Researcher: The target is the RNA polymerase subunit sigma-70, with this sequence: MVTKKVLKQYISLKNEVKETKEKIKSLEIQICQISKRLREIEVKKESVRDKVKGGMGGIQGFQIEGLPIREYQTKKSELMMKNILLNQRKSTLEILEYELLEKTNEIERFIMGIQDSQMRRIISLRFIENLSWNMVADRIGGNNTEDSIRKAFERFMKKI

The starting minibinder is: SIREKAEFIIRAAERFFKNTKKQIKEGPLDEDFREELYEIIDAFEKEFKAVVDYFKKYKKGEITEKAYNYAKKKFYYILKELVELIYEALF

Structure prediction before any mutation:
Amino acid sequence: MVTKKVLKQYISLKNEVKETKEKIKSLEIQICQISKRLREIEVKKESVRDKVKGGMGGIQGFQIEGLPIREYQTKKSELMMKNILLNQRKSTLEILEYELLEKTNEIERFIMGIQDSQMRRIISLRFIENLSWNMVADRIGGNNTEDSIRKAFERFMKKI
Amino acid sequence: SIREKAEFIIRAAERFFKNTKKQIKEGPLDEDFREELYEIIDAFEKEFKAVVDYFKKYKKGEITEKAYNYAKKKFYYILKELVELIYEALF
């Protein structure tokens, strides 16, 4: 049975999915930046190794000592940690997206069962399209205000 | 359905354990720490699979929302604990 509590939980779930997706995107950007920096250091290490093989003596020690070894080690640990966090966020998102799909289907079935066309529009705009009550009132039009639309919704939910 | 939700949590957990093991294998860890983390992950995986096996052996149509929520809380606990353990191993 769809209640006001169920509808509020649905909005919360949609927000949680959105927030989780944003966290994943942020982690992916950070991982990309760390991976790029690690590859730059690795290319520099290979270049230095080739010069040592080709040259005997000279100023090779100075070039080798310029490698950012502490940064490399720190970045490797950061990369592992951020990949673990990414795995965590992606696993959470899989669960949340299925729950959202299932709940969306439940609410859409509830809406389809409503005989009053205007009430179907009100609930769909507010909870499926995620519009504020003010924007719902604007979309429905006529002499409706935020308060009149919300009161109509409240009266409808009490009757069922 | 509750059954379909349970199947998704199982797949999410399996993917998480597989990907985490891969990161531990490839990460900058001493072999002793790596082996300890593998043992801990295997223990968590076994513990979670016991919960999953309970669902599968329970009579069809009798998986409750409470049982599903318990499995979900258990998985989220495991996620949190593993992240903390790996952080301690790295830093």

Where does it sit?

Modeller: Along a target helix, where hydrophobic Met80, Met81, Ile84, Ile95 and Tyr98 flank a polar middle, with glutamates toward one end. The binder's first and third helices face it. All structures and binding outcomes here are computed predictions, not measurements.

Researcher: Are the binder substitutions Ser1 to Glu and Phe8 to Tyr beneficial?

Modeller: No, they are predicted to be inconsequential, so the start remains the working design. Tyr8 rests against target Tyr98 as Phe8 does. Glu1 loses a backbone hydrogen bond to target Glu102 and brings a like charge near it, apparently at little cost.

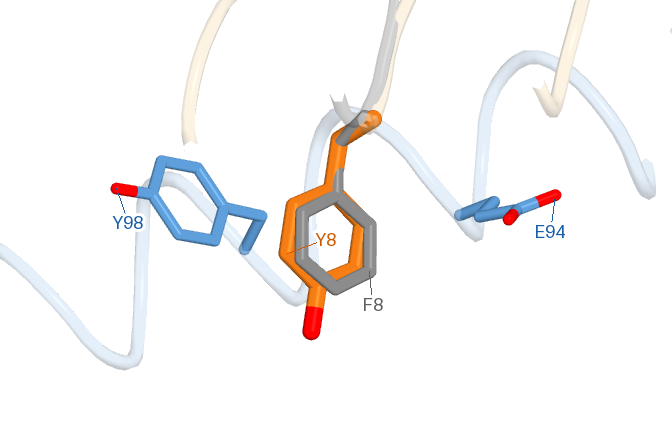
Phe8 to Tyr beside target Glu94 and Tyr98, with the old side chain gray, the new orange and target residues blue. Only one of the repeated predictions is pictured each time, with dashes for its possible hydrogen bonds; the text follows the consensus of the predictions, so the two can differ.

Researcher: True or false: a variant with Thr20 to Ala, Gly27 to Tyr and Leu79 to Gln binds about as well as the working design?

Modeller: False; it is predicted to bind better and becomes the working design. Tyr27 gives the binder's loop a side chain against target Met80, although Pro28 loses its contacts. Gln79 stays against target Gln88 and adds a hydrogen bond to Ser91, plausibly suiting the polar middle. Position 20 remains marginal.

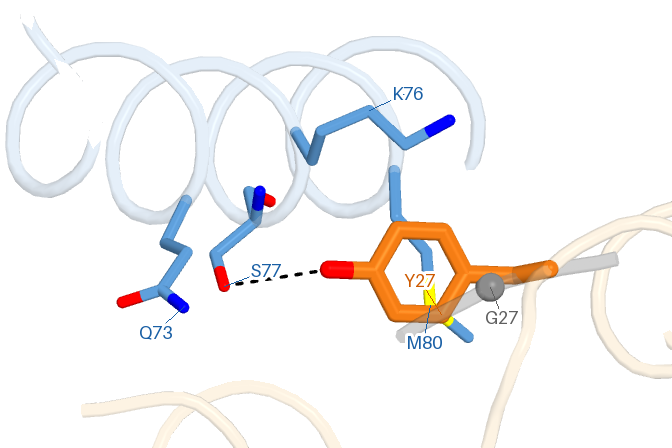
Gly27 to Tyr near target Lys76, Ser77 and Met80.

Researcher: Any benefit from Ala12 to Glu, Ile24 to Leu and Leu90 to Asp?

Modeller: None. They are a large predicted liability, leaving no reliable bound arrangement. Asp90 puts charge where leucine meets target Met80 and Met81, and Glu12 may repel target Glu94.

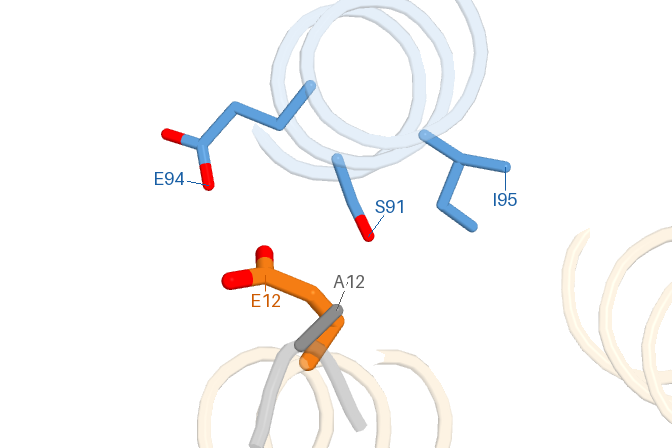
Ala12 to Glu near target Ser91, Glu94 and Ile95.

Researcher: Your verdict on Ala12 to Gln, Ile86 to Lys and Phe91 to Trp: help, hindrance or neither?

Modeller: A large predicted hindrance, despite a hydrogen bond from Gln12 to target Glu94. Lys86 brings charge against hydrophobic target Met81 and Ile84, while Trp91 largely gives up phenylalanine's packing against target Ser77, Glu78 and Met81. Either could outweigh the new bond.

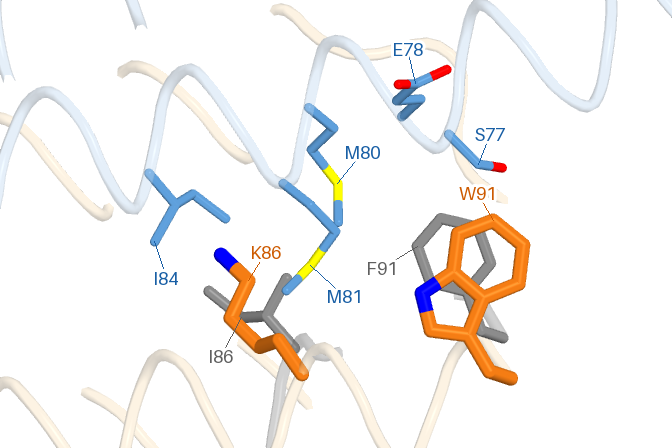
Phe91 to Trp and Ile86 to Lys near target Ser77, Met81 and Ile84.

Researcher: Do Phe8 to Val and Lys72 to Arg give better affinity?

Modeller: No, predicted affinity is about equal, and neither is kept. The smaller Val8 still reaches target Glu94, Ile95 and Tyr98, and Arg72 preserves the salt bridge to target Glu99.

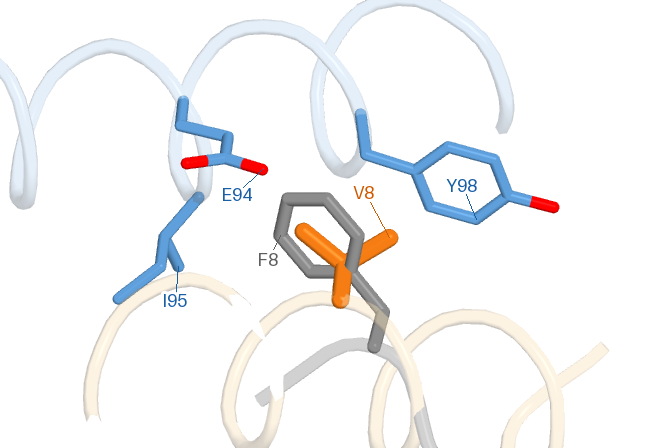
Phe8 to Val beside target Glu94, Ile95 and Tyr98.

Researcher: Can Phe8 to Arg, Phe16 to Lys and Gln23 to Lys be regarded as beneficial?

Modeller: No, they are predicted to be highly detrimental, and the binder's placement becomes uncertain. Phe8 ordinarily lies against target Ile95 and Tyr98, Phe16 against Asn87, Gln88 and Ser91, and Gln23 hydrogen-bonds to the target backbone at Asn83. Flexible, charged chains probably replace these poorly.

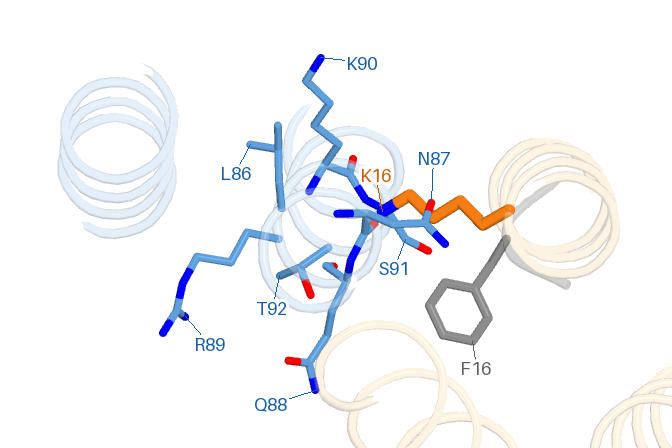
Phe16 to Lys, laid onto the earlier pose, near target Asn87, Gln88 and Ser91.

Researcher: Asn19 to Glu with Tyr27 to Leu leaves binding about equal. True or false?

Modeller: False; predicted binding improves, and this becomes the working design. Leu27 keeps contact with target Met80, and binder Pro28 rejoins it as Leu29 withdraws. Glu19 trades a hydrogen bond to target Asn87 for packing. The loop may fit better, but either substitution could be responsible.

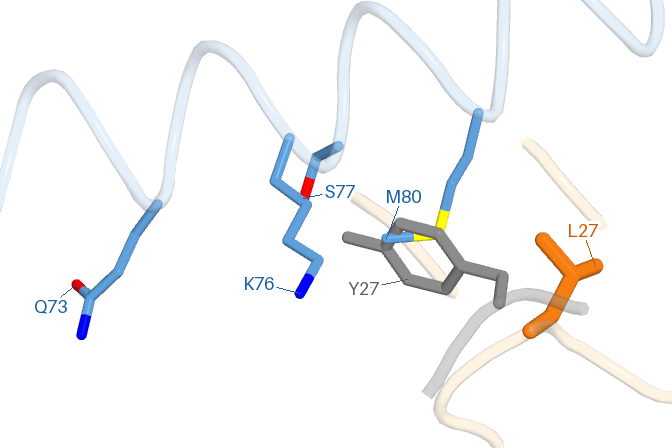
Tyr27 to Leu near target Lys76, Ser77 and Met80.

Researcher: Any benefit from Leu27 to Tyr with Lys66 to Glu?

Modeller: None; the pair is a large predicted liability. Tyr27 adds packing and a hydrogen bond to target Ser77, but Pro28 leaves target Met80 and Lys72 leaves target Ile95. Position 66 makes no lasting target contact either way. These contacts hardly explain so large a drop.

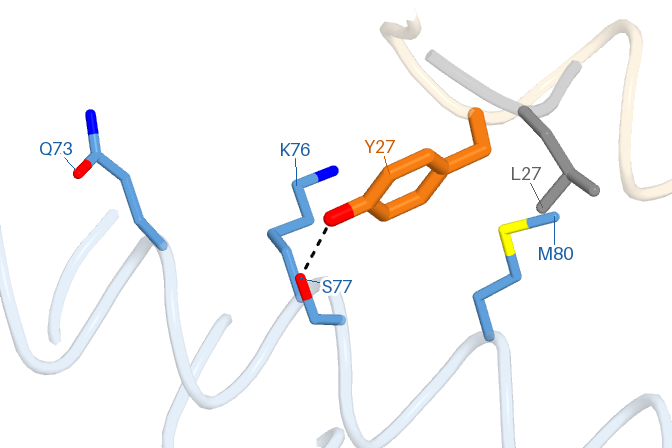
Leu27 to Tyr near target Lys76, Ser77 and Met80.

Researcher: Are Phe16 to Trp, Leu27 to Tyr and Leu29 to Asp a help, a hindrance or neither?

Modeller: A large hindrance to modelled binding. Trp16 loses the backbone hydrogen bond to target Asn87 and the contact with Ser91, suggesting that the bigger ring fits poorly. Tyr27 still meets target Met80, and position 29 stays off the interface.

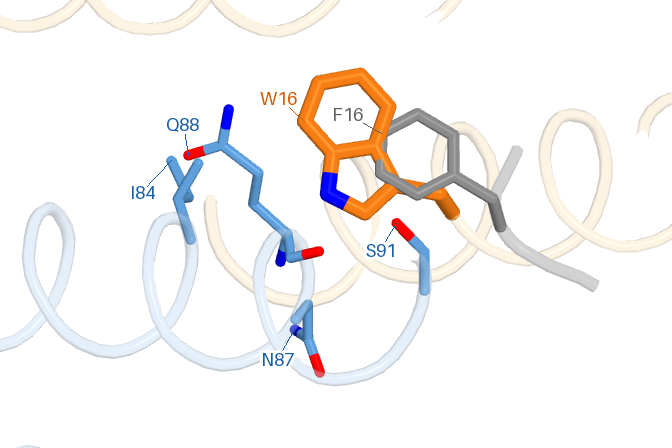
Phe16 to Trp near target Asn87, Gln88 and Ser91.

Researcher: Do Glu4 to Asp, Phe16 to Thr and Lys72 to Arg improve affinity?

Modeller: No, predicted affinity is far poorer, with no dependable pose. Glu4 only grazes target Tyr98 and Arg72 is tolerated in an earlier variant, so suspicion falls on Thr16, probably too small to span target Asn87, Gln88 and Ser91.

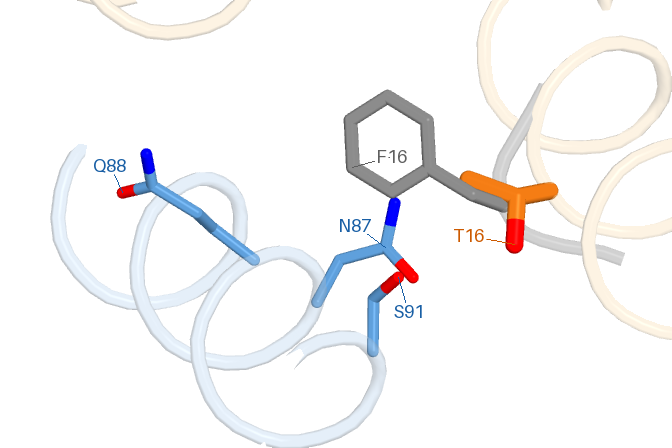
Phe16 to Thr, laid onto the earlier pose, near target Asn87, Gln88 and Ser91.

Researcher: Is Lys22 to Ala with Ile86 to Leu beneficial?

Modeller: No, it is predicted to be detrimental. Leu86 meets target Ile84 just as isoleucine does, and position 22 has no steady target partner. The contacts leave this loss unexplained.

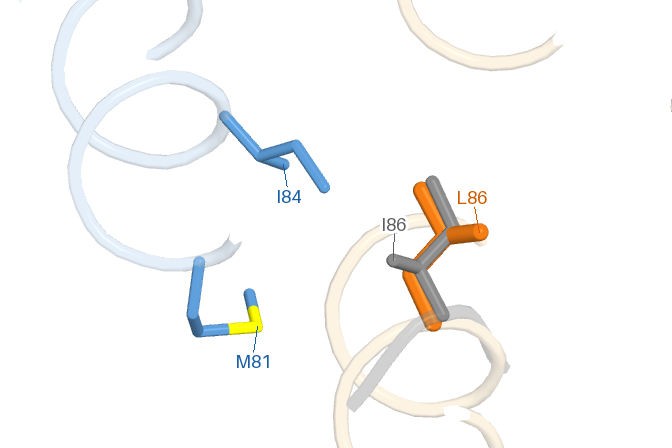
Ile86 to Leu beside target Met81 and Ile84.

Researcher: True or false: Gln23 to Asn with Leu27 to Tyr matches the working design?

Modeller: False; predicted binding is worse. The shorter Asn23 keeps the bond to target Asn83 but no longer reaches Ile84. Tyr27 hydrogen-bonds to target Ser77 while Pro28 leaves target Met80. The lost packing may matter more than the added contacts.

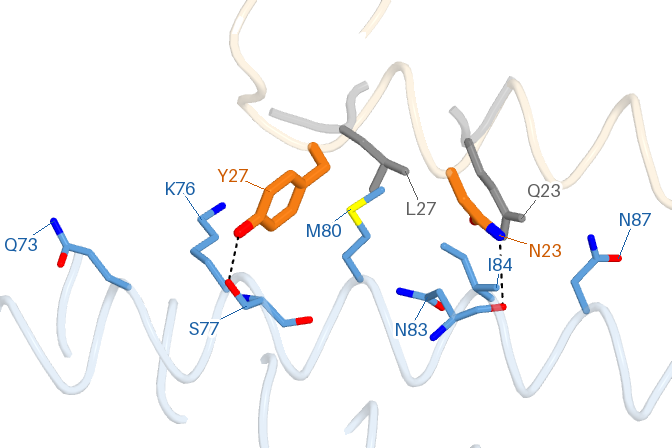
Gln23 to Asn and Leu27 to Tyr near target Ser77, Met80, Asn83 and Ile84.

Researcher: Any benefit from Ala12 to Leu, Tyr68 to Met and Lys72 to Ile?

Modeller: None; they are a large predicted liability. Leu12 gains packing against target Ser91, Glu94 and Ile95, but target Glu99 loses both its hydrogen bond from Tyr68 and its salt bridge from Lys72. A new bridge from binder Lys5 apparently cannot compensate.

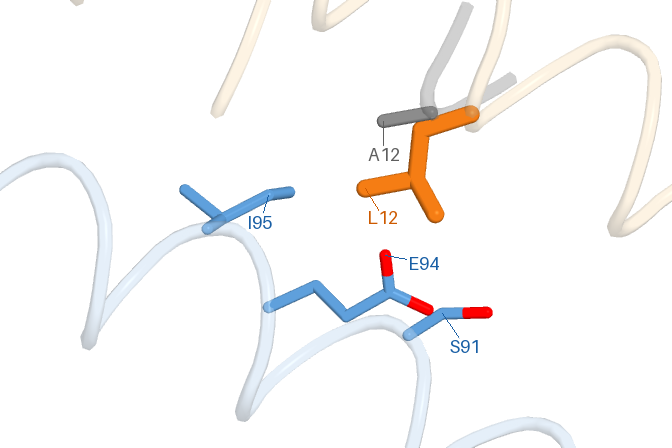
Ala12 to Leu near target Ser91, Glu94 and Ile95.

Researcher: Your verdict on Glu4 to Tyr, Arg15 to Gln and Phe75 to Tyr?

Modeller: A large predicted hindrance, with no trustworthy placement. Gln15 lacks the charge for arginine's salt bridge to target Glu94, and Tyr75 adds a hydroxyl to a ring lying against target Ile95. Both are plausible costs, though the peripheral Tyr4 could contribute.

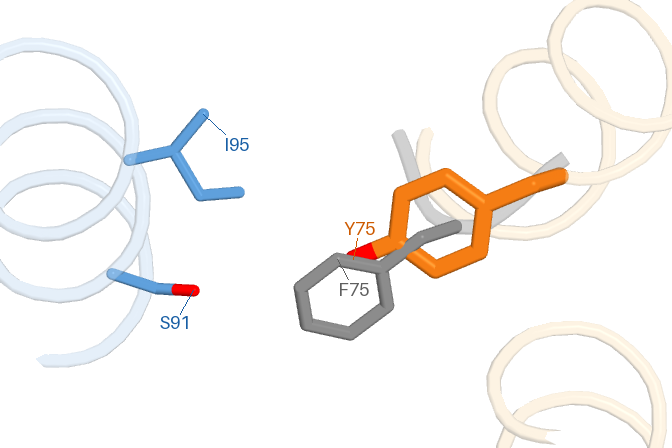
Phe75 to Tyr, laid onto the earlier pose, near target Ser91 and Ile95.

Researcher: Do Ala12 to Arg, Phe16 to Gln and Lys72 to Tyr give better affinity?

Modeller: No, computed affinity is far poorer, and the bound geometry is uncertain. The variant removes the ring over target Asn87 and the charge paired with target Glu99, while Arg12 may crowd the interface.

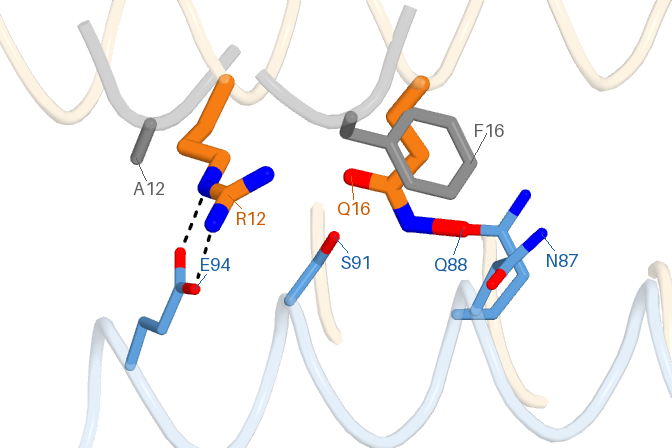
Phe16 to Gln and Ala12 to Arg near target Asn87, Gln88, Ser91 and Glu94.

Researcher: Which design is best overall?

Modeller: The one carrying Asn19 to Glu, Thr20 to Ala, Gly27 to Leu and Leu79 to Gln. It is predicted to bind far better than the start, with a confidently modelled interface: SIREKAEFIIRAAERFFKEAKKQIKELPLDEDFREELYEIIDAFEKEFKAVVDYFKKYKKGEITEKAYNYAKKKFYYIQKELVELIYEALF

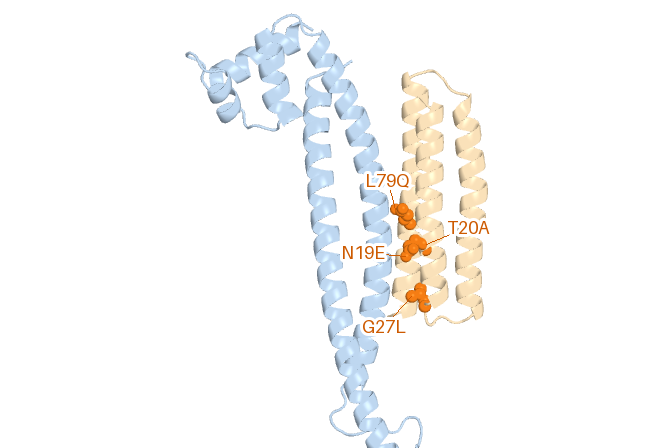
The final complex, target pale blue and binder pale orange, with side chains that differ from the start as orange spheres.

Researcher: What does this target want from a binder?

Modeller: Because the substitutions come in groups, individual preferences are inferences. The predictions favor hydrophobic cover for target Met80, Met81 and Ile84, supplied by binder Leu27, Pro28, Ile86, Tyr87, Leu90 and Phe91. In the middle, they favor Phe16 and Glu19 against target Asn87, with Gln23 and Gln79 hydrogen-bonding to target Asn83 and Ser91. Target Ile95 takes nonpolar partners, including Phe75 and either phenylalanine or valine at position 8. Target Glu94, Glu99 and Glu102 pair with positive charges at binder positions 15, 72 and 5, with Tyr68 adding a hydrogen bond.

The predictions argue against replacing Phe16, putting charge at 86 or 90, or removing the partners of target Glu94 and Glu99. Every variant that enlarges Ala12 or swaps Leu27 for tyrosine also fares worse, even when it gains contacts.